# Design review of a nanobody against thioredoxin 1

The starting design was a 112-residue nanobody (VHH) that sat against thioredoxin 1 from Erysipelotrichaceae, using its framework as well as all three CDR loops. Nothing here was measured experimentally: every structure and binding effect was a computational prediction.

Target sequence: MLKNENFKEVLENEEFCLVLVSGDGCANCTTMTPIVNQMRDKFDELSVYVVDINQSNHKITEFYEIEVVPTILLLHRGHVISKVTGYQPEEILEIYIDCKIGEYKQRKVYAN

Starting binder sequence: EVQLVESGGGLVQAGGSLRLSCVASGIEGPLDFVAWYRQPPGNERDWVATIVGDLIAYADSVKGRFTVSRDNAKNTLYLQMNSLEPEDTATYYCWDFQREIWGQGTLVTVSS

In silico complex, binder last:
Amino acid sequence: MLKNENFKEVLENEEFCLVLVSGDGCANCTTMTPIVNQMRDKFDELSVYVVDINQSNHKITEFYEIEVVPTILLLHRGHVISKVTGYQPEEILEIYIDCKIGEYKQRKVYAN
Amino acid sequence: EVQLVESGGGLVQAGGSLRLSCVASGIEGPLDFVAWYRQPPGNERDWVATIVGDLIAYADSVKGRFTVSRDNAKNTLYLQMNSLEPEDTATYYCWDFQREIWGQGTLVTVSS
């Protein structure tokens, strides 16, 4: 879905978006992928994408300065609101996303 | 500016114990969402433990041997490591989810 030529436009049109940056030979990525995909069902306005650095996604990883995998990006309308590297268990990731979205809504979008 | 500095690493024999500290400076407010990671030589940085509010989670490989705690009066995150094994050899890093910053790491070497 996300490609080098259109990822900015795609992500700019998503209210909240969770992006897992994954790669080959990454045991933590394999474990993390189903966890990240499940967040789609826990948050109503959250889109979820998985990006593989070993395929044609070089500009996505360069733009977001992804140095290690797995990396999880949380975005609002294409803007990074948080970036986390490494494995997190499901309940910790859920708490993290809930906190970051809530902070963002309270401070930036709904307080104005 | 916010900095995290780990300390307490060193050489310890298998079966021994070690207590790591991660001191945060330049922060306003508590260390509410923090984690320990470790990177064995030549390997990925692996998750060890996370503390968020009253919730604590551990990687299966360290459950029962490691205890994470924090002292917000001192802006310090701790990792008590007991029953150390050679496979615990790694550089240990602290991570602050809210401020999105890593410490510089402290090396733990467990010899047989």

Residues were numbered sequentially along each chain, without an antibody numbering scheme.

The framework met the target's loops. Binder Tyr37 hydrogen-bonded to target Gln88 and the backbone of Tyr87, and binder Trp47 lay against target Tyr87 and Pro89. Binder Glu44 and Asp46 both hydrogen-bonded to target Asn28, with Glu44 also touching target Cys26.

The CDRs mostly faced a helical surface. Binder Phe33 rested on target Ile92 and Tyr96, binder Thr50 on Ile92, and binder Val52 on target Ile95. In CDR3, Phe97 lay against target Gln88 and Tyr96, the backbone of Gln98 hydrogen-bonded to target Lys100, and Glu100 touched target Ser82. Each step mutated the template, meaning the best design up to that point.

## The CDRs along the target's strand and helix

Step 1 introduced p.Glu100Gln in CDR3 and gave a poorer predicted binder. The glutamate had lain against target Ser82, while the variant could not be placed reliably. Glutamine keeps the size but removes the negative charge, which may have mattered with target Lys83 and Lys100 nearby.

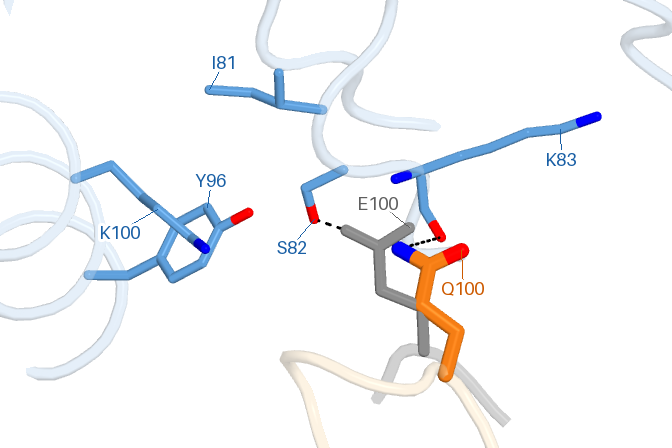
Binder p.Glu100Gln is shown near target Ser82, Lys83 and Lys100, with the old side chain gray, the new one orange and target residues blue. Throughout, dashed lines are the polar contacts of just the one model drawn; the text follows the consensus of the predictions, so the two can differ.

In step 2, p.Phe33Glu in CDR1 produced a much poorer predicted binder. The phenyl ring had covered target Ile92 and Tyr96, and no dependable binding geometry emerged without it. A carboxylate is costly to remove from water, and this largely nonpolar patch probably offered little in return.

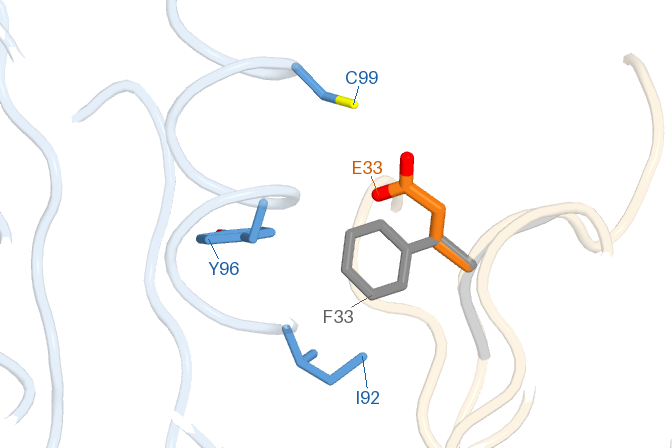
Binder p.Phe33Glu is overlaid on the earlier design's pose, beside target Ile92, Tyr96 and Cys99.

The CDR2 mutation p.Thr50Leu made step 3 a poorer predicted binder. Threonine had touched target Ile92, but the position of the leucine remained uncertain. Although leucine is a natural chemical partner for isoleucine, the site may have lacked room for a longer side chain, or favored the threonine hydroxyl.

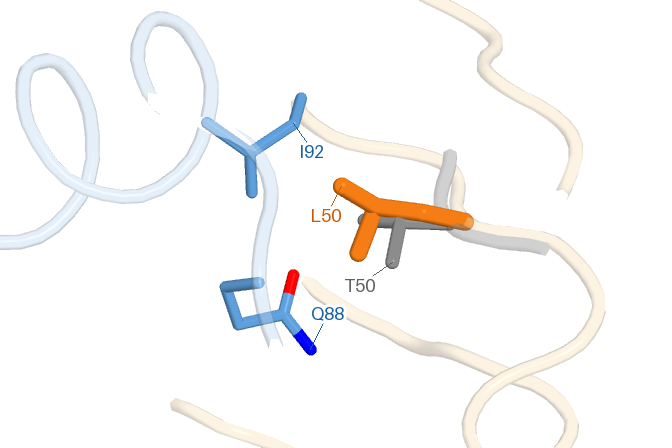
Binder p.Thr50Leu is laid onto the earlier design's pose, with target Gln88 and Ile92.

Step 4 tried p.Glu100Asn, which was a poorer predicted binder than the template. No trustworthy arrangement replaced the glutamate's contact with target Ser82. Neutral amides of both lengths had now fallen short, suggesting that charge was the useful feature of binder Glu100.

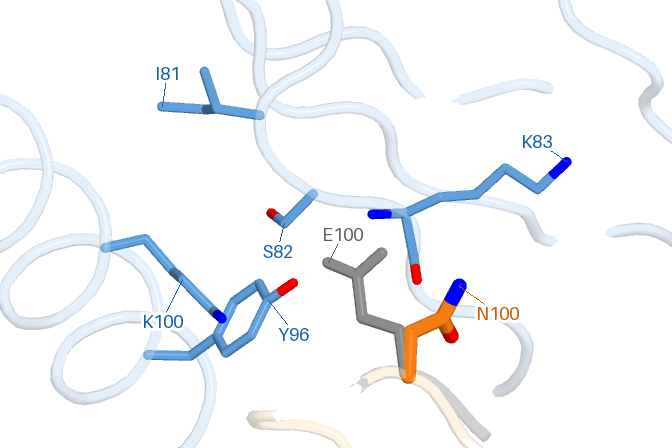
Binder p.Glu100Asn is superimposed on the earlier design's pose, near target Ser82, Lys83 and Lys100.

With p.Phe97Lys in CDR3, step 5 yielded a far poorer predicted binder. Phenylalanine had presented a flat face to target Gln88 and Tyr96, whereas the lysine variant had no well-defined placement. Losing the ring and adding a positive charge near target Lys100 could both have contributed.

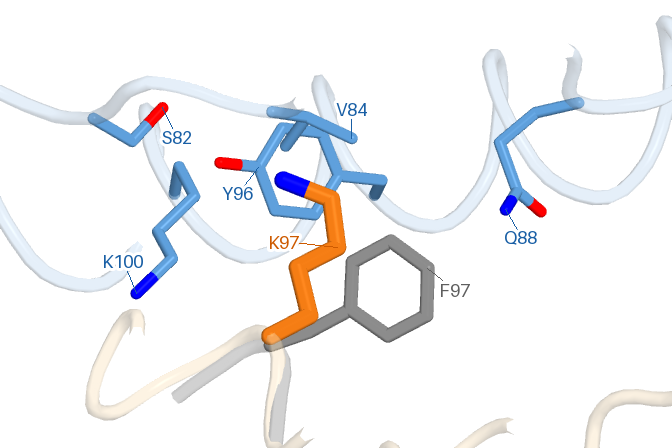
Binder p.Phe97Lys is overlaid on the earlier design's pose, among target Val84, Gln88, Tyr96 and Lys100.

Step 6 combined p.Glu28Gly in CDR1 with p.Gln98Asn in CDR3, and the result was a better predicted binder. Binder position 28 had no persistent target contact before or after. At position 98, a backbone hydrogen bond to target Lys100 gave way to a glancing touch. These contacts did not explain the gain, and neither mutation could be credited alone. Both were carried into the new template.

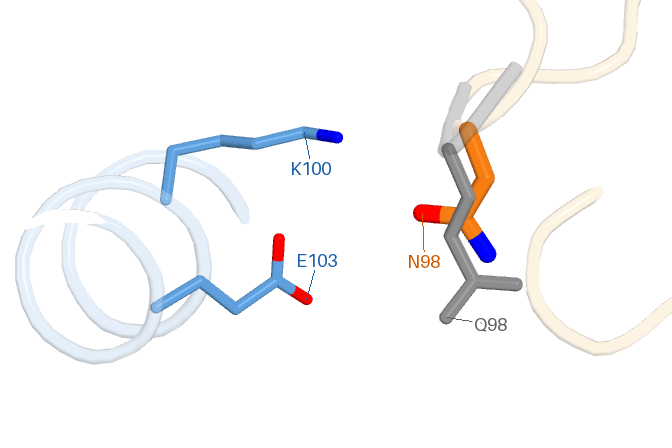
Binder p.Gln98Asn is shown beside target Lys100 and Glu103.

## The aromatic residues facing target Ile92 and Tyr96

Step 7 repeated p.Phe97Lys on this template and again gave a much poorer predicted binder. Here the phenylalanine had reached target Ile92 as well as Gln88 and Tyr96, and the lysine variant could not be positioned with any certainty. The same result in two backgrounds suggested that a flexible, charged chain was a poor substitute for the ring.

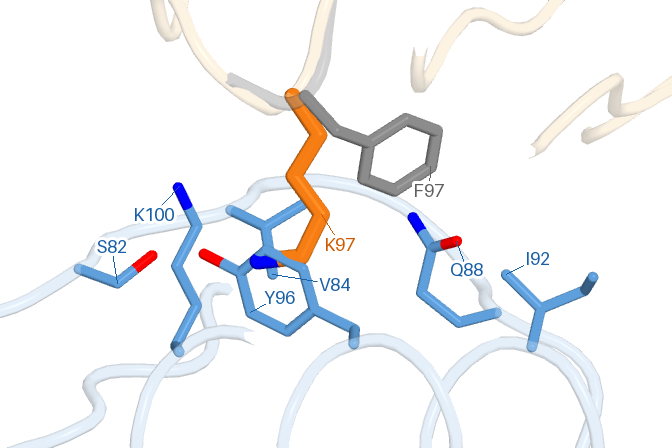
Binder p.Phe97Lys is laid onto the earlier design's pose, with target Gln88, Ile92, Tyr96 and Lys100.

In step 8, p.Phe33Tyr made the design a far poorer predicted binder. Phenylalanine had rested on target Ile92 and Tyr96, but the modelled tyrosine complex was too uncertain to assign contacts. The only addition was a hydroxyl at the ring's tip, which may have found neither space nor a hydrogen-bond partner.

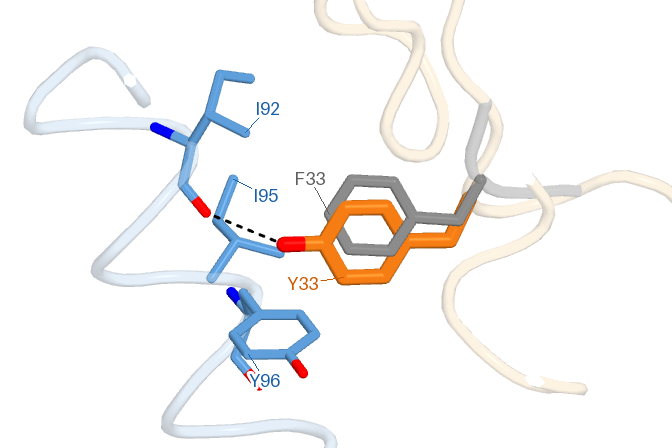
Binder p.Phe33Tyr is shown with target Ile92, Ile95 and Tyr96.

Pairing p.Phe33Tyr with p.Asn98Ser in step 9 also produced a far poorer predicted binder. In the template, Phe33 lay on target Ile92 and Tyr96 and Asn98 grazed target Lys100; neither replacement could be located reliably. The tyrosine alone had been enough for a large loss, so the serine evidently offered no rescue, though its own effect remained unknown.

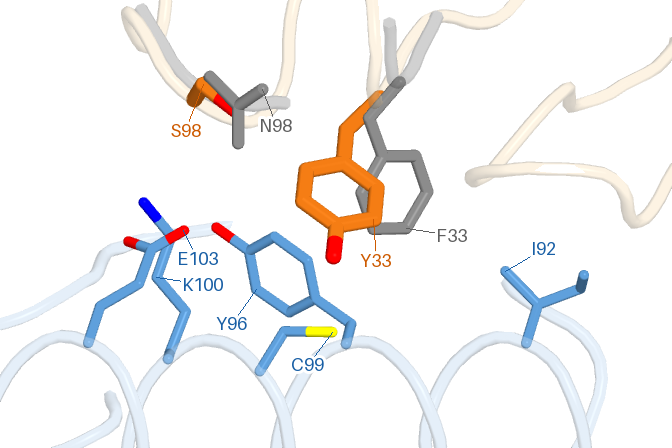
Binder p.Phe33Tyr and p.Asn98Ser are shown with target Ile92, Tyr96, Cys99, Lys100 and Glu103.

Step 10 introduced p.Phe97Tyr and gave a better predicted binder. The ring kept its contacts with target Gln88, Ile92 and Tyr96, and the tyrosine added a hydrogen bond to Gln88. Elsewhere, binder Glu100 exchanged a hydrogen bond to target Ser82 for one to Tyr96, and binder Glu44 lost its packing against target Ala27.

The likely advantage was that tyrosine suited both the nonpolar helix surface and the neighboring amide. The same added hydroxyl had thus had opposite effects at binder positions 33 and 97. Tyr97 joined the template.

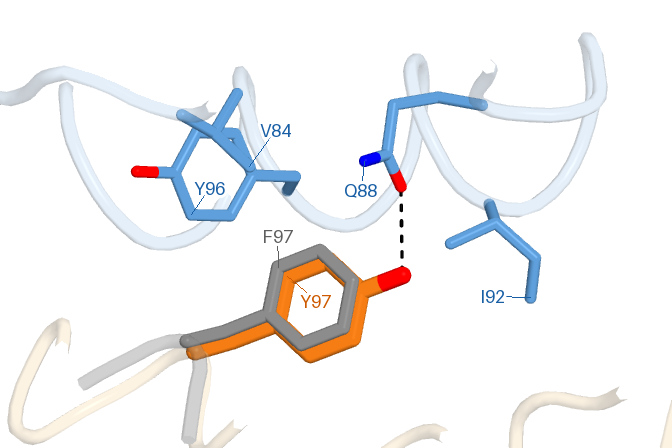
Binder p.Phe97Tyr is shown among target Val84, Gln88, Ile92 and Tyr96.

## CDR2 and its neighbors across the helix face

Step 11 made p.Leu55Ile in CDR2 together with p.Asn98Gly, leaving a comparable predicted binder. Leucine had touched target Glu91 and Ile92, while isoleucine reached only Glu91. Asparagine had brushed target Lys100 and Glu103, and glycine brushed only Lys100. The lost contacts appeared to matter little, although offsetting effects could not be excluded. The template was unchanged.

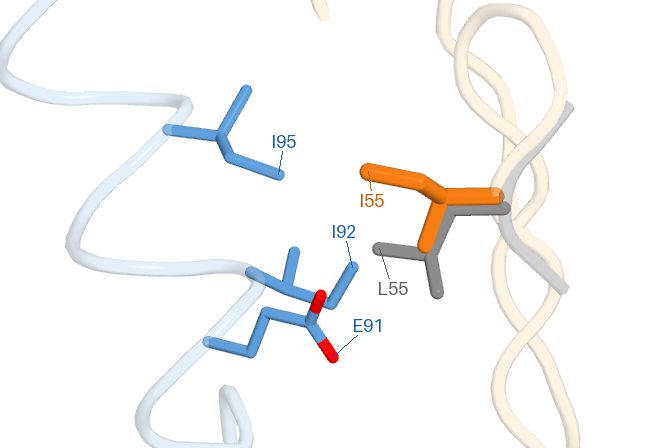
Binder p.Leu55Ile is shown beside target Glu91, Ile92 and Ile95.

The combination of p.Leu55Tyr and p.Tyr97Leu in step 12 was a much poorer predicted binder. Binder Leu55 had met target Glu91 and Ile92, and binder Tyr97 had covered target Gln88, Ile92 and Tyr96 while hydrogen-bonding to Gln88. The variant settled into no convincing orientation. Removal of the ring and hydroxyl at position 97 was a plausible cause, given the lysine results, but the two mutations were not separated.

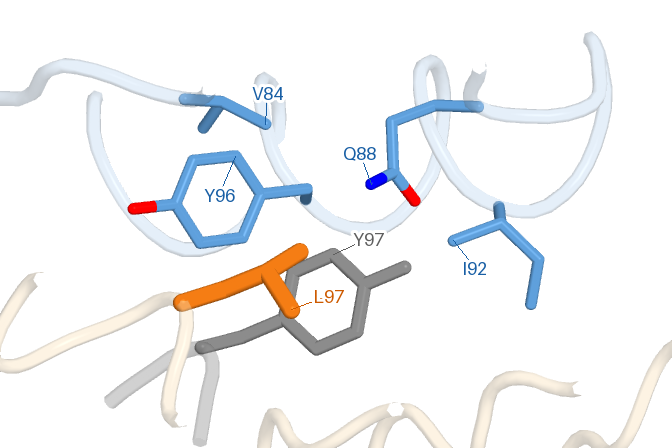
Binder p.Tyr97Leu is shown with target Val84, Gln88, Ile92 and Tyr96.

In step 13, p.Ala57Gly in CDR2 and p.Trp95Tyr in CDR3 gave a poorer predicted binder. Alanine's faint contact with target Ile92 disappeared along with its methyl group. Tyrosine still lay on target Val84, as tryptophan had, and binder Glu100 lost its hydrogen bond to target Tyr96. Both mutations reduced nonpolar surface, so either could have loosened the fit.

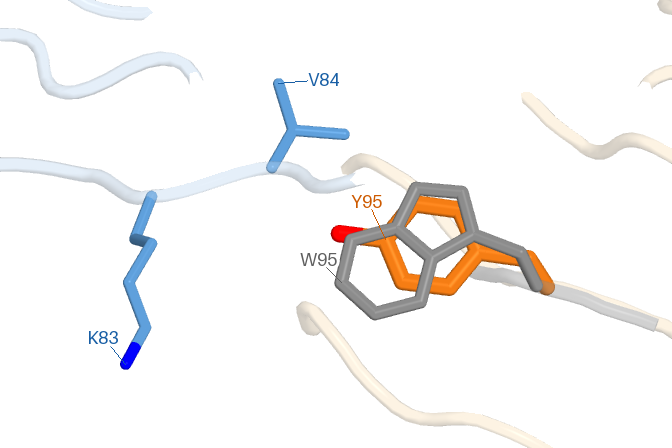
Binder p.Trp95Tyr is shown next to target Lys83 and Val84.

Step 14 returned to p.Phe33Tyr, now alongside Tyr97, and the variant was a far poorer predicted binder. Phenylalanine had spanned target Ile92, Ile95 and Tyr96, whereas tyrosine lay against target Cys99 instead. Binder Glu100 also switched from packing against target Ser82 to hydrogen-bonding with it. The ring's departure from its patch supported the inference that this site could not accommodate the hydroxyl.

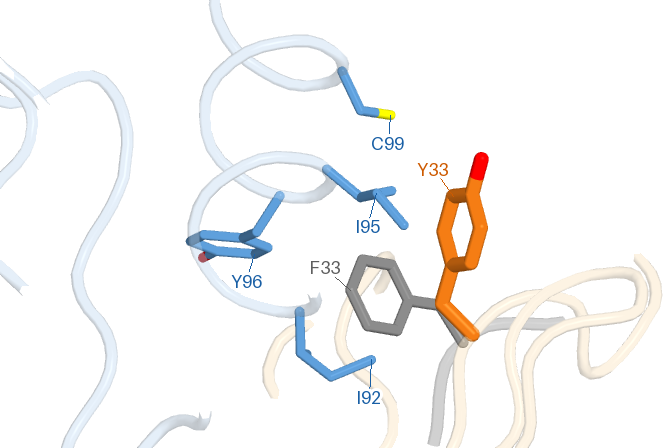
Binder p.Phe33Tyr is shown with target Ile92, Ile95, Tyr96 and Cys99.

With p.Leu55Phe and p.Asn98Arg, step 15 was about as good a predicted binder as the template. Phenylalanine preserved leucine's contacts with target Glu91 and Ile92. Where asparagine had only skimmed target Lys100 and Glu103, arginine made a backbone hydrogen bond to the former and a salt bridge with the latter. Binder Glu100 also came to rest against target Lys100.

The extra contacts brought no net benefit, perhaps because desolvating and ordering an arginine cost as much as the salt bridge returned. Neither mutation was kept.

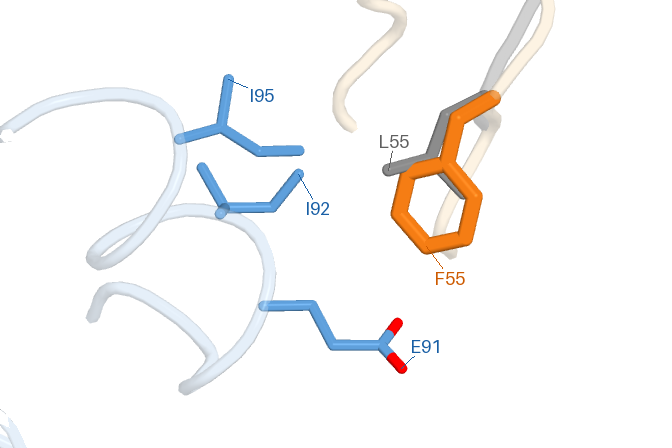
Binder p.Leu55Phe is shown beside target Glu91, Ile92 and Ile95.

Step 16 applied p.Val52Leu in CDR2, and a poorer predicted binder resulted. Leucine touched target Ile95 just as valine had, but binder Phe33 lost its own contact with that residue. The longer side chain may have crowded the ring away from a surface they had shared.

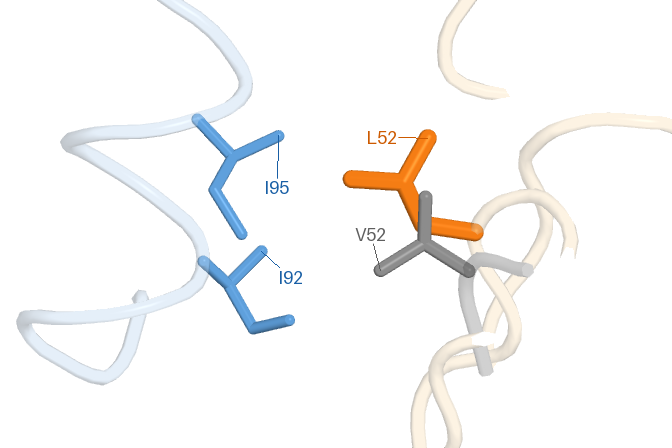
Binder p.Val52Leu is shown with target Ile92 and Ile95.

In step 17, p.Ala57Val yielded a better predicted binder. Alanine had scarcely reached target Ile92, while valine packed against it, probably filling a small nonpolar gap. Binder Glu100 lost its hydrogen bond to target Tyr96, which suggested that this bond was dispensable and made it a less likely explanation for step 13. Val57 was retained.

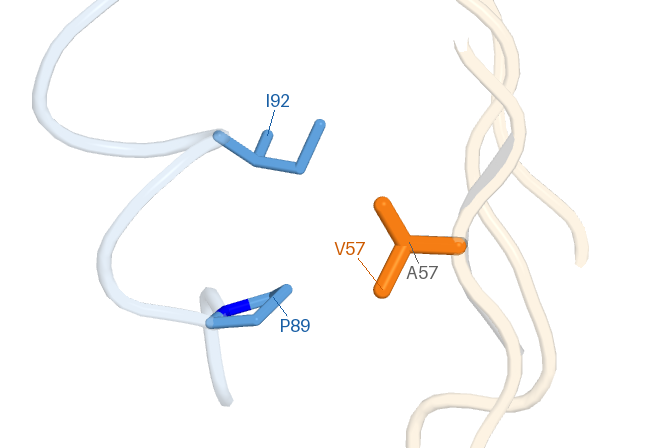
Binder p.Ala57Val is shown next to target Pro89 and Ile92.

## The interface as a whole

The best design carried p.Glu28Gly, p.Ala57Val, p.Phe97Tyr and p.Gln98Asn. It was a far better predicted binder than the starting nanobody, and its interface was modelled with confidence.

Final binder sequence: EVQLVESGGGLVQAGGSLRLSCVASGIGGPLDFVAWYRQPPGNERDWVATIVGDLIVYADSVKGRFTVSRDNAKNTLYLQMNSLEPEDTATYYCWDYNREIWGQGTLVTVSS

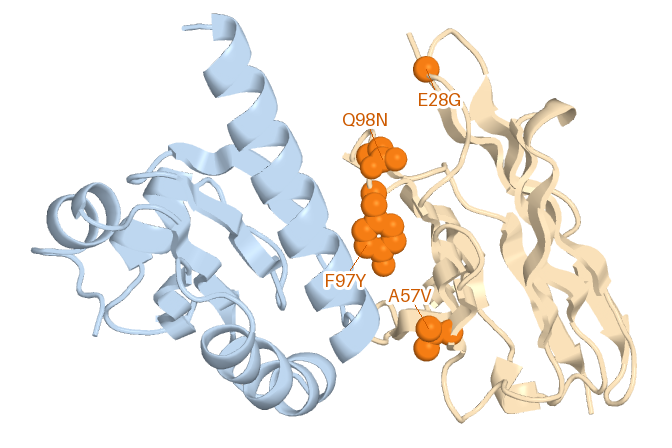
The whole final complex is shown with the target pale blue, the binder pale orange and the side chains that differ from the start as orange spheres.

The predictions favored closely fitted nonpolar cover over target Ile92, Ile95 and Tyr96. Binder position 33 did best with phenylalanine, which touched all three. Position 97 did best with tyrosine, which combined ring packing with a hydrogen bond to target Gln88, while its backbone bonded to target Lys100. Around these rings, the preferred binder residues were compact and branched: Thr50 and Val57 on target Ile92, and Val52 on target Ile95.

At binder position 100, the predictions preferred glutamate, which ended up against target Ser82 and in a salt bridge with target Lys100. Binder Trp95 on target Val84 appeared worth keeping, although it was never changed alone. The framework contacts went untested, but persisted: binder Tyr37 and Trp47 lay along target Gly86 to Pro89, and binder Glu44, Asp46 and the Arg45 backbone hydrogen-bonded to target Asn28. Binder positions 55 and 98 seemed more permissive, on the evidence of paired mutations only.

The changes that the predictions disfavored were a hydroxyl or negative charge at binder position 33, loss of the ring at 97, leucine at 50 or 52, and a neutral amide at 100. Overall, they favored small additions that met an adjacent target side chain while leaving both aromatic rings seated on the helix.